# Editing a nanobody against a flavobacterial DUF4168 protein

The nanobody covered a broad, mostly helical surface of a DUF4168 domain-containing protein from Flavobacteriia, where exposed leucines and tyrosines lay among amide and charged side chains. All structures and binding effects described here, however plausible, were computed and not measured.

Target sequence: MKTIKSLVVLLGIFAFSQINAQEVTDYDLQNFARAYKEMLQLNNKAQKEMAQIISKEGMDLEVYHAINESKNSDYEPDVPKSEFTKYEEIQPEIEKVQNKLEQEVEKAYSKHDLSKQDYKAIAERVKQDQLLQIKLEKILSQI

Starting nanobody: EVQLVESGGGVVQPGGSLRLSCVASRILFRGGQNAWYRQTPGNQRDWLATINFNGDTFYADSVKGRFTVSRDNAKNTVYLQMNSLRPEDTALYYCRDQFFDYWGQGTLVTVSS

Computed backbone of the complex, before any changes:
Amino acid sequence: MKTIKSLVVLLGIFAFSQINAQEVTDYDLQNFARAYKEMLQLNNKAQKEMAQIISKEGMDLEVYHAINESKNSDYEPDVPKSEFTKYEEIQPEIEKVQNKLEQEVEKAYSKHDLSKQDYKAIAERVKQDQLLQIKLEKILSQI
Amino acid sequence: EVQLVESGGGVVQPGGSLRLSCVASRILFRGGQNAWYRQTPGNQRDWLATINFNGDTFYADSVKGRFTVSRDNAKNTVYLQMNSLRPEDTALYYCRDQFFDYWGQGTLVTVSS
């Protein structure tokens, strides 16, 4: 999966896993819920930081998104060449924010007694299992 | 399975208003990040607005001041209020849940005199 440098940073929940038959215990689901909530907070912080970097360069968020989305396609946005230059000039700062987020997300897994693989497996089970969704919603409302 | 359903599209005259709704099948949808996009034939989907987990909002400059994204957690619904509509706003409008990476089917907005 190619996650592009964008205002919508990696949340880590949509990756699929081959481990889907294993029972998700209440303990596992509580740890997942805590990791999930922390990742949402981390992502929100990173998103605001990247938006500030883009704005400081004098670049519209819409233009940034258009250029960034085009990196995974054959589409070439109709924007001035100077906007492509601005986009490239801020990439070191954007990458720094994204690398920090990735490190914080990795710590969030282990902080809550989960491997990245276990987190992804639980996420996939939650997407497919209405009872787990209901339990998770209850846990999230309490923490 | 999480499903997103857009509604509220239609035909409106320039200067008019519409409110789009995006209803999620599960309450989990309200805890993530939600975005609105639009697409015209032959073009990529254009990002318009995002509302994140804590309610912060972000807008494309082309719609800032005219469009407002909001969320009603009690109804599991994200809204896009569109004011001062222009013919160039004619498009198929999509909502997206970025946490689960789901898209709705789209709702058509036509702005014509």
């Amino acid at each position: 999966m190619k996650t592009i440098k964008s205002l919508v940073v990696l949340l880590g929940i949509f990756a699929f896993s081959q481990i889907n038959a294993q029972e998700v215990t209440d303990y596992d689901l509580q740890n997942f819920a805590r990791a999930y909530k922390e990742m949402l907070q981390l992502n929100n912080k990173a998103q605001k930081e990247m938006a500030q970097i883009i704005s400081k360069e004098g670049m519209d968020l819409e233009v940034y998104h258009a250029i960034n989305e085009s990196k995974n396609s054959d589409y070439e946005p109709d924007v001035p060449k100077s906007e492509f230059t601005k986009y490239e000039e801020i990439q070191p700062e954007i990458e720094k924010v994204q690398n920090k987020l990735e490190q914080e997300v990795e710590k969030a897994y282990s902080k809550h007694d989960l491997s990245k693989q276990d987190y992804k497996a639980i996420a996939e089970r939650v997407k497919q299992d209405q009872l787990l969704q209901i339990k998770l919603e209850k846990i999230l409302s309490q923490i | 399975e999480v499903q997103l359903v857009e509604s509220g599209g239609g035909v409106v005259q320039p200067g008019g208003s519409l409110r789009l709704s995006c209803v999620a099948s599960r309450i989990l949808f309200r805890g993530g990040q939600n975005a609105w996009y639009r697409q015209t034939p032959g073009n990529q989907r254009d990002w318009l607005a995002t509302i994140n987990f804590n309610g912060d909002t972000f807008y494309a400059d082309s719609v800032k001041g005219r469009f407002t994204v909001s969320r009603d957690n009690a109804k599991n619904t994200v809204y896009l209020q569109m004011n001062s509509l222009r013919p160039e706003d004619t498009a198929l409008y999509y909502c997206r849940d970025q946490f689960f990476d789901y898209w709705g089917q789209g709702t058509l907005v036509t702005v014509s005199s």

At the start, the nanobody's first binding loop, CDR1, lay against target L136 and E137. CDR2 followed the target helix from L40 to A51, CDR3 reached Y36, K127 and the N-terminal segment, and the framework rested around target E62. Each design was made from the template, the best sequence so far, and compared with it.

## 1. F53I, D101E and Y102F

The edits F53I, D101E and Y102F were predicted to weaken binding. In the template, CDR2 residue F53 lay against target L40 and Q41, while in CDR3, Y102 met target K127 and D101 had no lasting partner. Isoleucine offers less flat surface than phenylalanine, which may have mattered, but the design could not be placed reliably on the target and the cause stayed open.

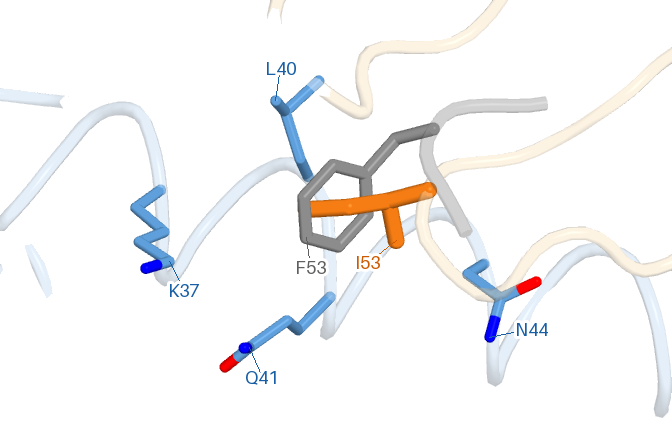
F53I beside target K37, L40, Q41 and N44, with the old side chain gray, the new one orange and target residues blue. Each close-up shows one of several predicted models, with close polar atoms joined by dashes; only those that persist from model to model count as bonds in the text.

## 2. R26Q and F99L

With R26Q and F99L, computed binding went down. R26 in CDR1 had formed a salt bridge with target E137, and F99 in CDR3 had nestled against target I13, Y36 and L40. Glutamine lacks the charge and leucine the ring, so either edit could have been costly, though no dependable model of the complex emerged.

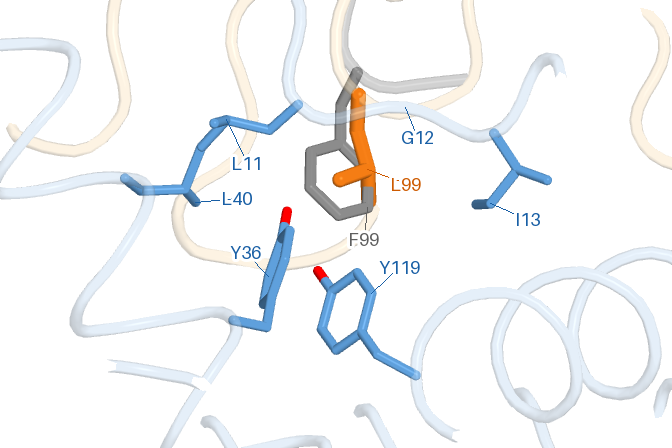
F99L among target I13, Y36, L40 and Y119.

## 3. D56T, F58T and F99L

The design carrying D56T, F58T and F99L ranked worse. In the template's CDR2, D56 paired with the positive charge of target K48, and F58 covered target Q47, A51 and L61. Two small, neutral threonines would probably supply neither interaction well. The new binding geometry was uncertain, and their effect could not be separated from that of F99L.

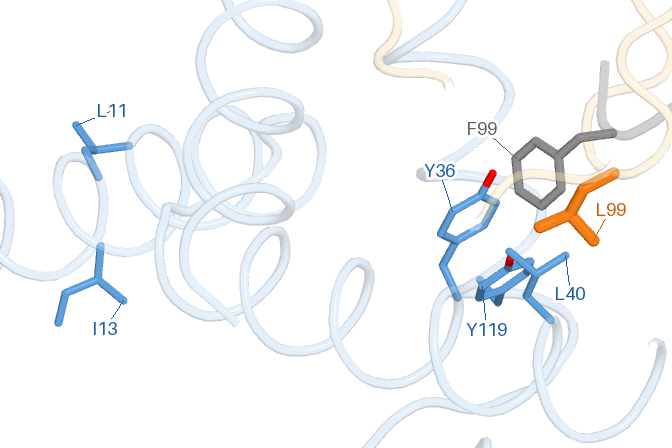
F99L with target L11, I13, Y36 and L40.

## 4. R26K and D101F

Together, R26K and D101F were predicted to be harmful. Lysine kept the charge that had attracted target E137, but it has less reach and fewer hydrogen-bonding options than arginine. D101F put a hydrophobic ring where there had been no stable contact. Without a trustworthy pose, contacts could not explain the result.

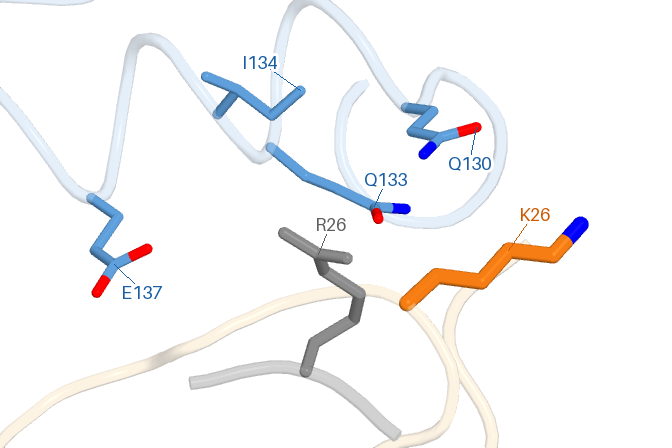
R26K near target Q133, I134 and E137.

## 5. G31L, F53Y and Q98G

Computed binding went up sharply with G31L, F53Y and Q98G, and this design became the template. In CDR1, G31 had only grazed target L40, whereas L31 rested against target E137 and L140. Y53 kept the old ring's contacts with target L40 and Q41 and added N44. In CDR3, G98 gave up the glutamine's contact with target V8 and merely brushed L10, L11 and I13.

Elsewhere, binder N52 and D56 gained hydrogen bonds to target Q47 and N44, respectively, while the losses included the binder's R26 salt bridge. The leucine plausibly buried exposed hydrophobic surface, and tyrosine suited a site mixing leucine with amides, but no edit was tested alone.

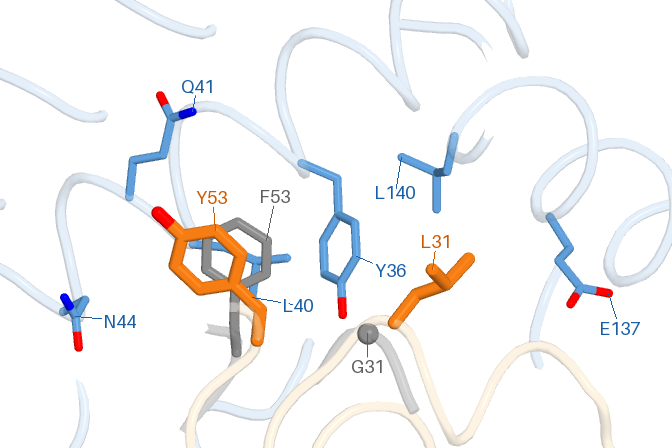
F53Y and G31L with target L40, Q41, N44, E137 and L140.

## 6. Y53D, F58L and R96G

Combining Y53D, F58L and R96G gave a design that ranked far worse. D53 kept only target L40 of the tyrosine's partners. F58 had leaned on target Q47 and K48, but L58 scarcely reached L7 and A51. In CDR3, G96 lost the arginine's contact with target L10. All three side chains became smaller, so reduced packing was a likely cause, perhaps compounded by an aspartate's charge beside a target leucine.

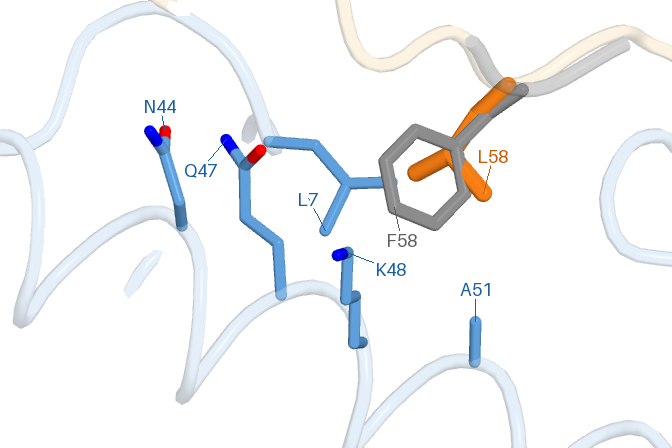
F58L near target L7, Q47, K48 and A51.

## 7. T50L and Y53Q

The CDR2 edits T50L and Y53Q were predicted to weaken binding greatly. Position 50 traded a faint contact with target V8 for another with Q47. Q53 still met target L40 but no longer Q41 or N44, and binder D56 lost its hydrogen bond to N44. New hydrogen bonds to target Y36 and Q41 apparently did not compensate. Like the previous design, this one suggested that position 53 benefited from a ring.

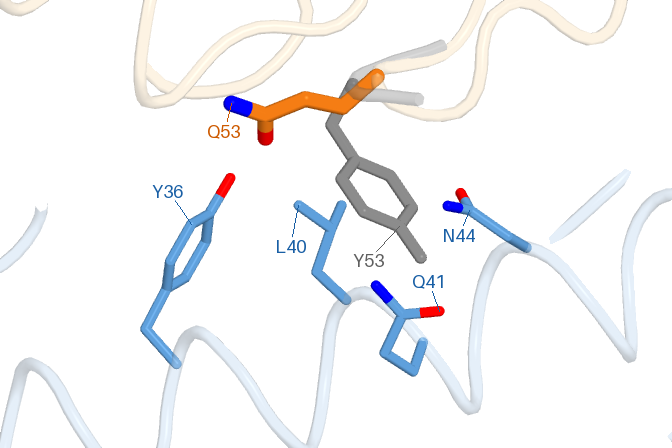
Y53Q beside target Y36, L40, Q41 and N44.

## 8. R30L and F58M

The pair R30L and F58M was predicted to strengthen binding, and both edits were carried into the template. R30 in CDR1 had made a salt bridge with target E137, whereas L30 lay against both E137 and L140. M58 kept the phenylalanine's contact with target Q47 but not K48.

The nanobody shifted, bringing its I27 onto target L136 and its L31 backbone into a hydrogen bond with target Y36, while its L28 left L136 and E137. A second leucine near target L140 may have extended the hydrophobic patch, although the methionine or the shift could also have contributed.

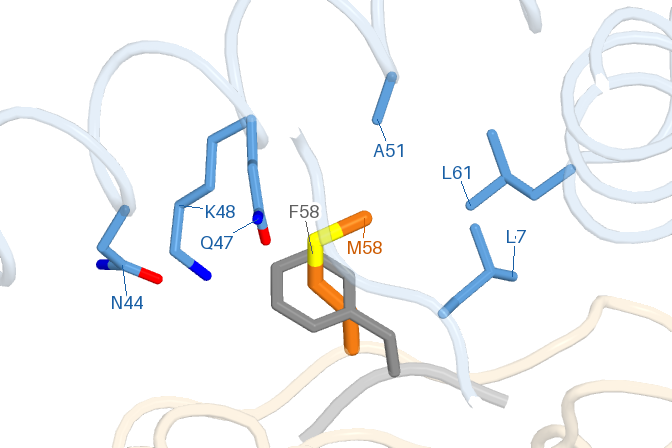
F58M with target Q47, K48, A51 and L61.

## 9. T57R, F99L and D101N

After T57R, F99L and D101N, computed binding went down. In the template, F99 occupied a pocket formed by target F32, Y36, A123, V126 and K127. In the altered pose, L99 retained only Y36. Position 57 in CDR2 had no steady partner before or after, and N101 just skimmed target V9 and G12. An underfilled pocket was the simplest interpretation.

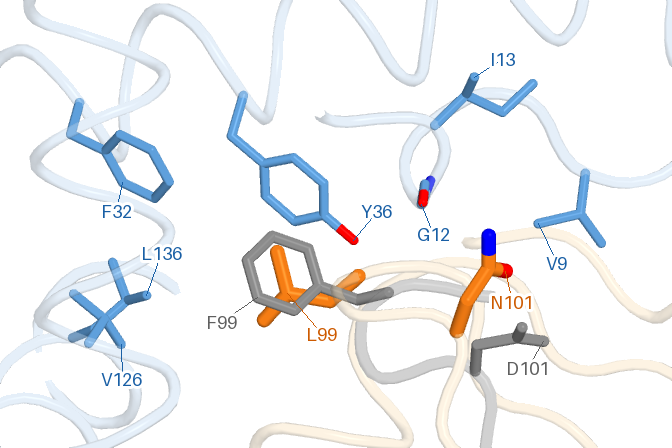
F99L and D101N with target V9, G12, F32, Y36 and V126.

## 10. L31I, R96F and F100W

The design with L31I, R96F and F100W ranked far worse. I31 preserved the leucine's contacts with target Y36 and L140, and position 96 remained unengaged. In CDR3, F100 had touched target K127 and Q133, while W100 touched V126 and K127. The binder moved, separating its Y53 from target K37 and its M58 from target Q47. The bulkier tryptophan might have caused that movement, but the local contacts did little to explain so large a drop.

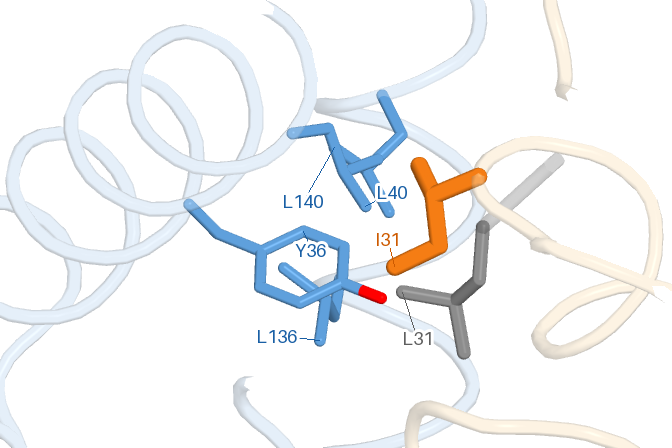
L31I among target Y36, L40, L136 and L140.

## 11. D56N and R96G

D56N with R96G was predicted to be very harmful. D56 had hydrogen-bonded to target N44 and lain against K48, whose charge would attract asparagine less. R96 had no steady target contact, but glycine could have loosened the base of CDR3. Both ideas were conjecture, since the design found no reliable pose.

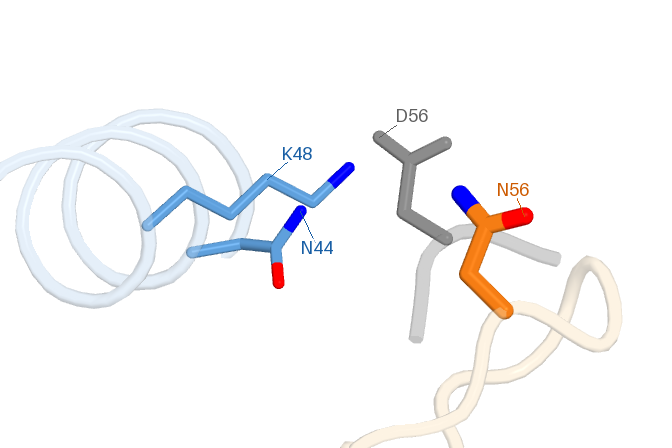
D56N beside target N44 and K48.

## 12. R26W and D101P

Computed binding went down steeply with R26W and D101P. R26 had rested against target E137, a natural neighbor for a positive side chain. D101 had no stable partner on the target, but proline restricts the backbone and might have distorted the loop carrying F99 and F100. The modelled complex was too uncertain to distinguish these possibilities.

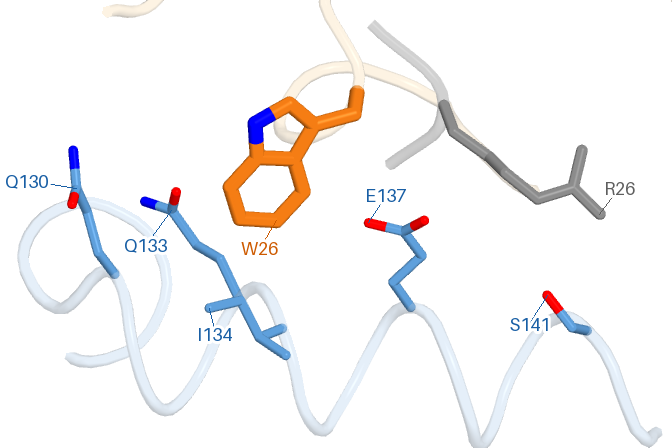
R26W, laid onto the template's pose, near target Q133, I134, E137 and S141.

## 13. L30S and D101H

The edits L30S and D101H were predicted to weaken binding substantially. Small, polar S30 lost the leucine's hold on target E137 and L140, while H101 picked up target F14. As the pose changed, binder L28 regained contacts, but the hydrogen bond from binder L31 to target Y36 disappeared. This supported a role for hydrophobic bulk at position 30 without isolating it.

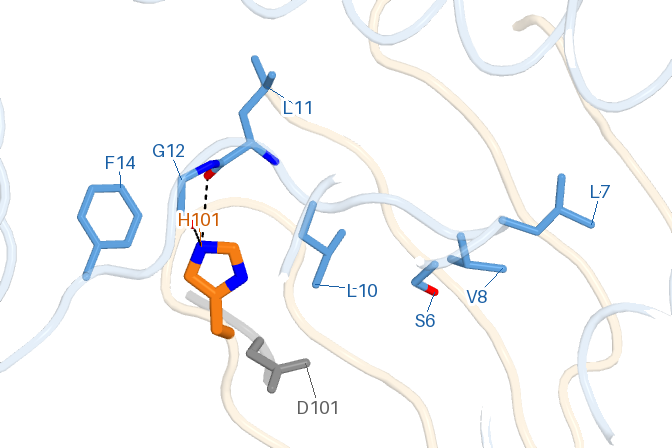
D101H near target L10, L11, G12 and F14.

## 14. T57I, F99V and F100Y

With T57I, F99V and F100Y, the design ranked far worse. V99 lost the whole pocket around target Y36 and V126 and made only glancing contact with L11. Y100 kept target K127 but not Q133, and position 57 stayed idle. The nanobody also shifted, pulling its I27 away from target L136 and E137. Valine was probably too short to stand in for the ring.

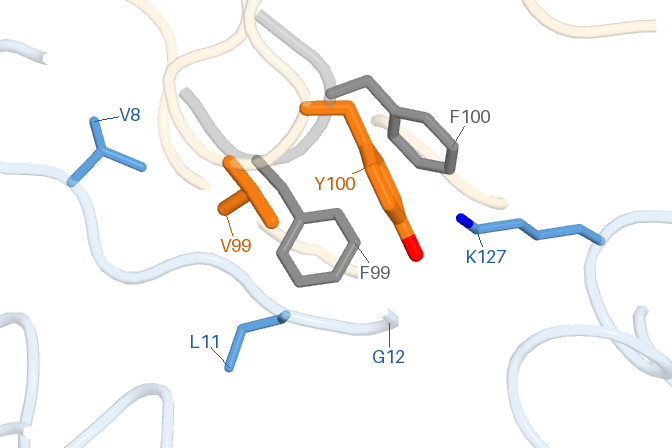
F99V and F100Y with target V8, L11, G12 and K127, the old binder laid onto the new pose.

## 15. L31I, R96S and F99I

As a group, L31I, R96S and F99I were predicted to be strongly harmful. Binder L31 and F99 had both pressed against target Y36, whereas R96 had no regular partner. Isoleucine branches next to the backbone, so it may have fitted those sites poorly despite being hydrophobic. No convincing pose was available to check this.

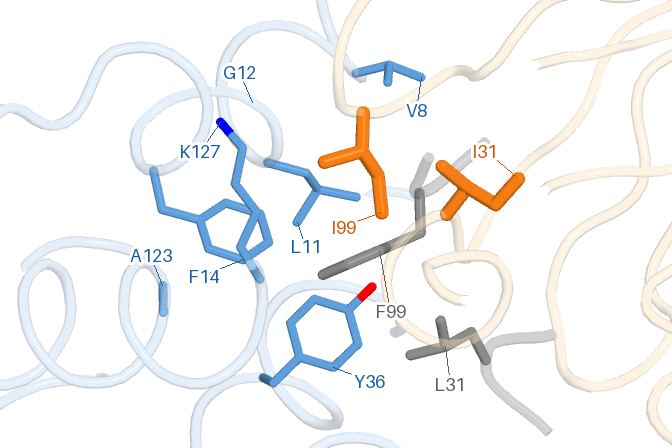
F99I and L31I with target L11, Y36, A123 and K127.

## 16. M58Y and R96W

M58Y and R96W left computed binding about the same, and the template was kept. Y58 reached target A51 and L61 as well as the methionine's partner Q47, and W96 found target K5, which the arginine had not engaged. However, the pose shifted and binder L30 left target E137 and L140. Gains and losses may have cancelled.

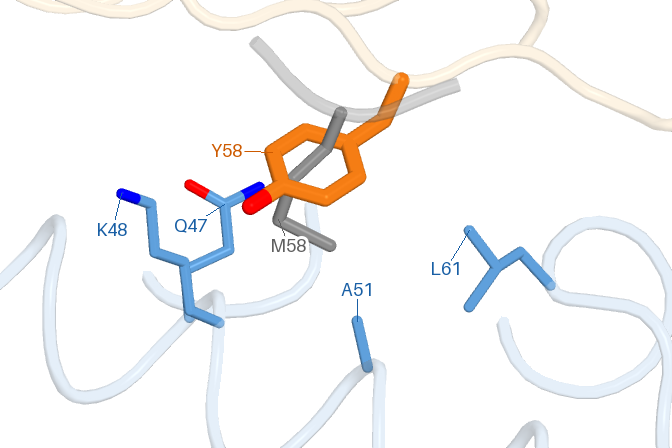
M58Y beside target Q47, K48, A51 and L61.

## The final nanobody

Design 8 was the best overall and ranked far better than the start. It carried R30L, G31L, F53Y, F58M and Q98G, and its interface was predicted with confidence.

Final sequence: EVQLVESGGGVVQPGGSLRLSCVASRILFLLGQNAWYRQTPGNQRDWLATINYNGDTMYADSVKGRFTVSRDNAKNTVYLQMNSLRPEDTALYYCRDGFFDYWGQGTLVTVSS

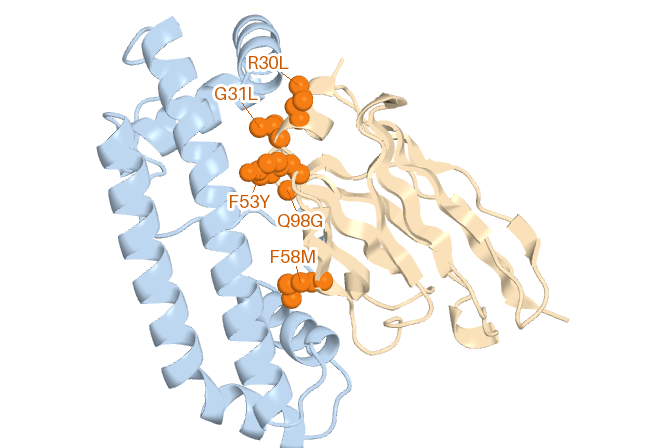
The final complex, with the target pale blue, the binder pale orange and side chains that differ from the start as orange spheres.

## What this target wants from a binder

Because edits always came in groups, preferences at single positions were inferences. The predictions favored leucines at binder positions 30 and 31 against target L140, and phenylalanine at 99 in the pocket around target F32, Y36 and V126, with binder F100 alongside on target K127 and Q133. In CDR2, they favored tyrosine at 53, lying on target L40 and hydrogen-bonding to Q41, and aspartate at 56 near target N44 and K48. Position 58 appeared more tolerant, with methionine, phenylalanine and tyrosine all occurring in well-ranked designs. The unedited framework added contacts around target E62, H65 and Y75.

The predictions disfavored designs that removed the ring at binder position 53 or 99, put serine at 30 or isoleucine at 31, or neutralized 56. Every design that altered D101 or shrank R96 to glycine or serine also ranked lower, so residues with little target contact were not necessarily free to change. Salt bridges to target E137, by contrast, were lost in both improved designs, suggesting that this part of the surface favored close hydrophobic packing over charge pairing.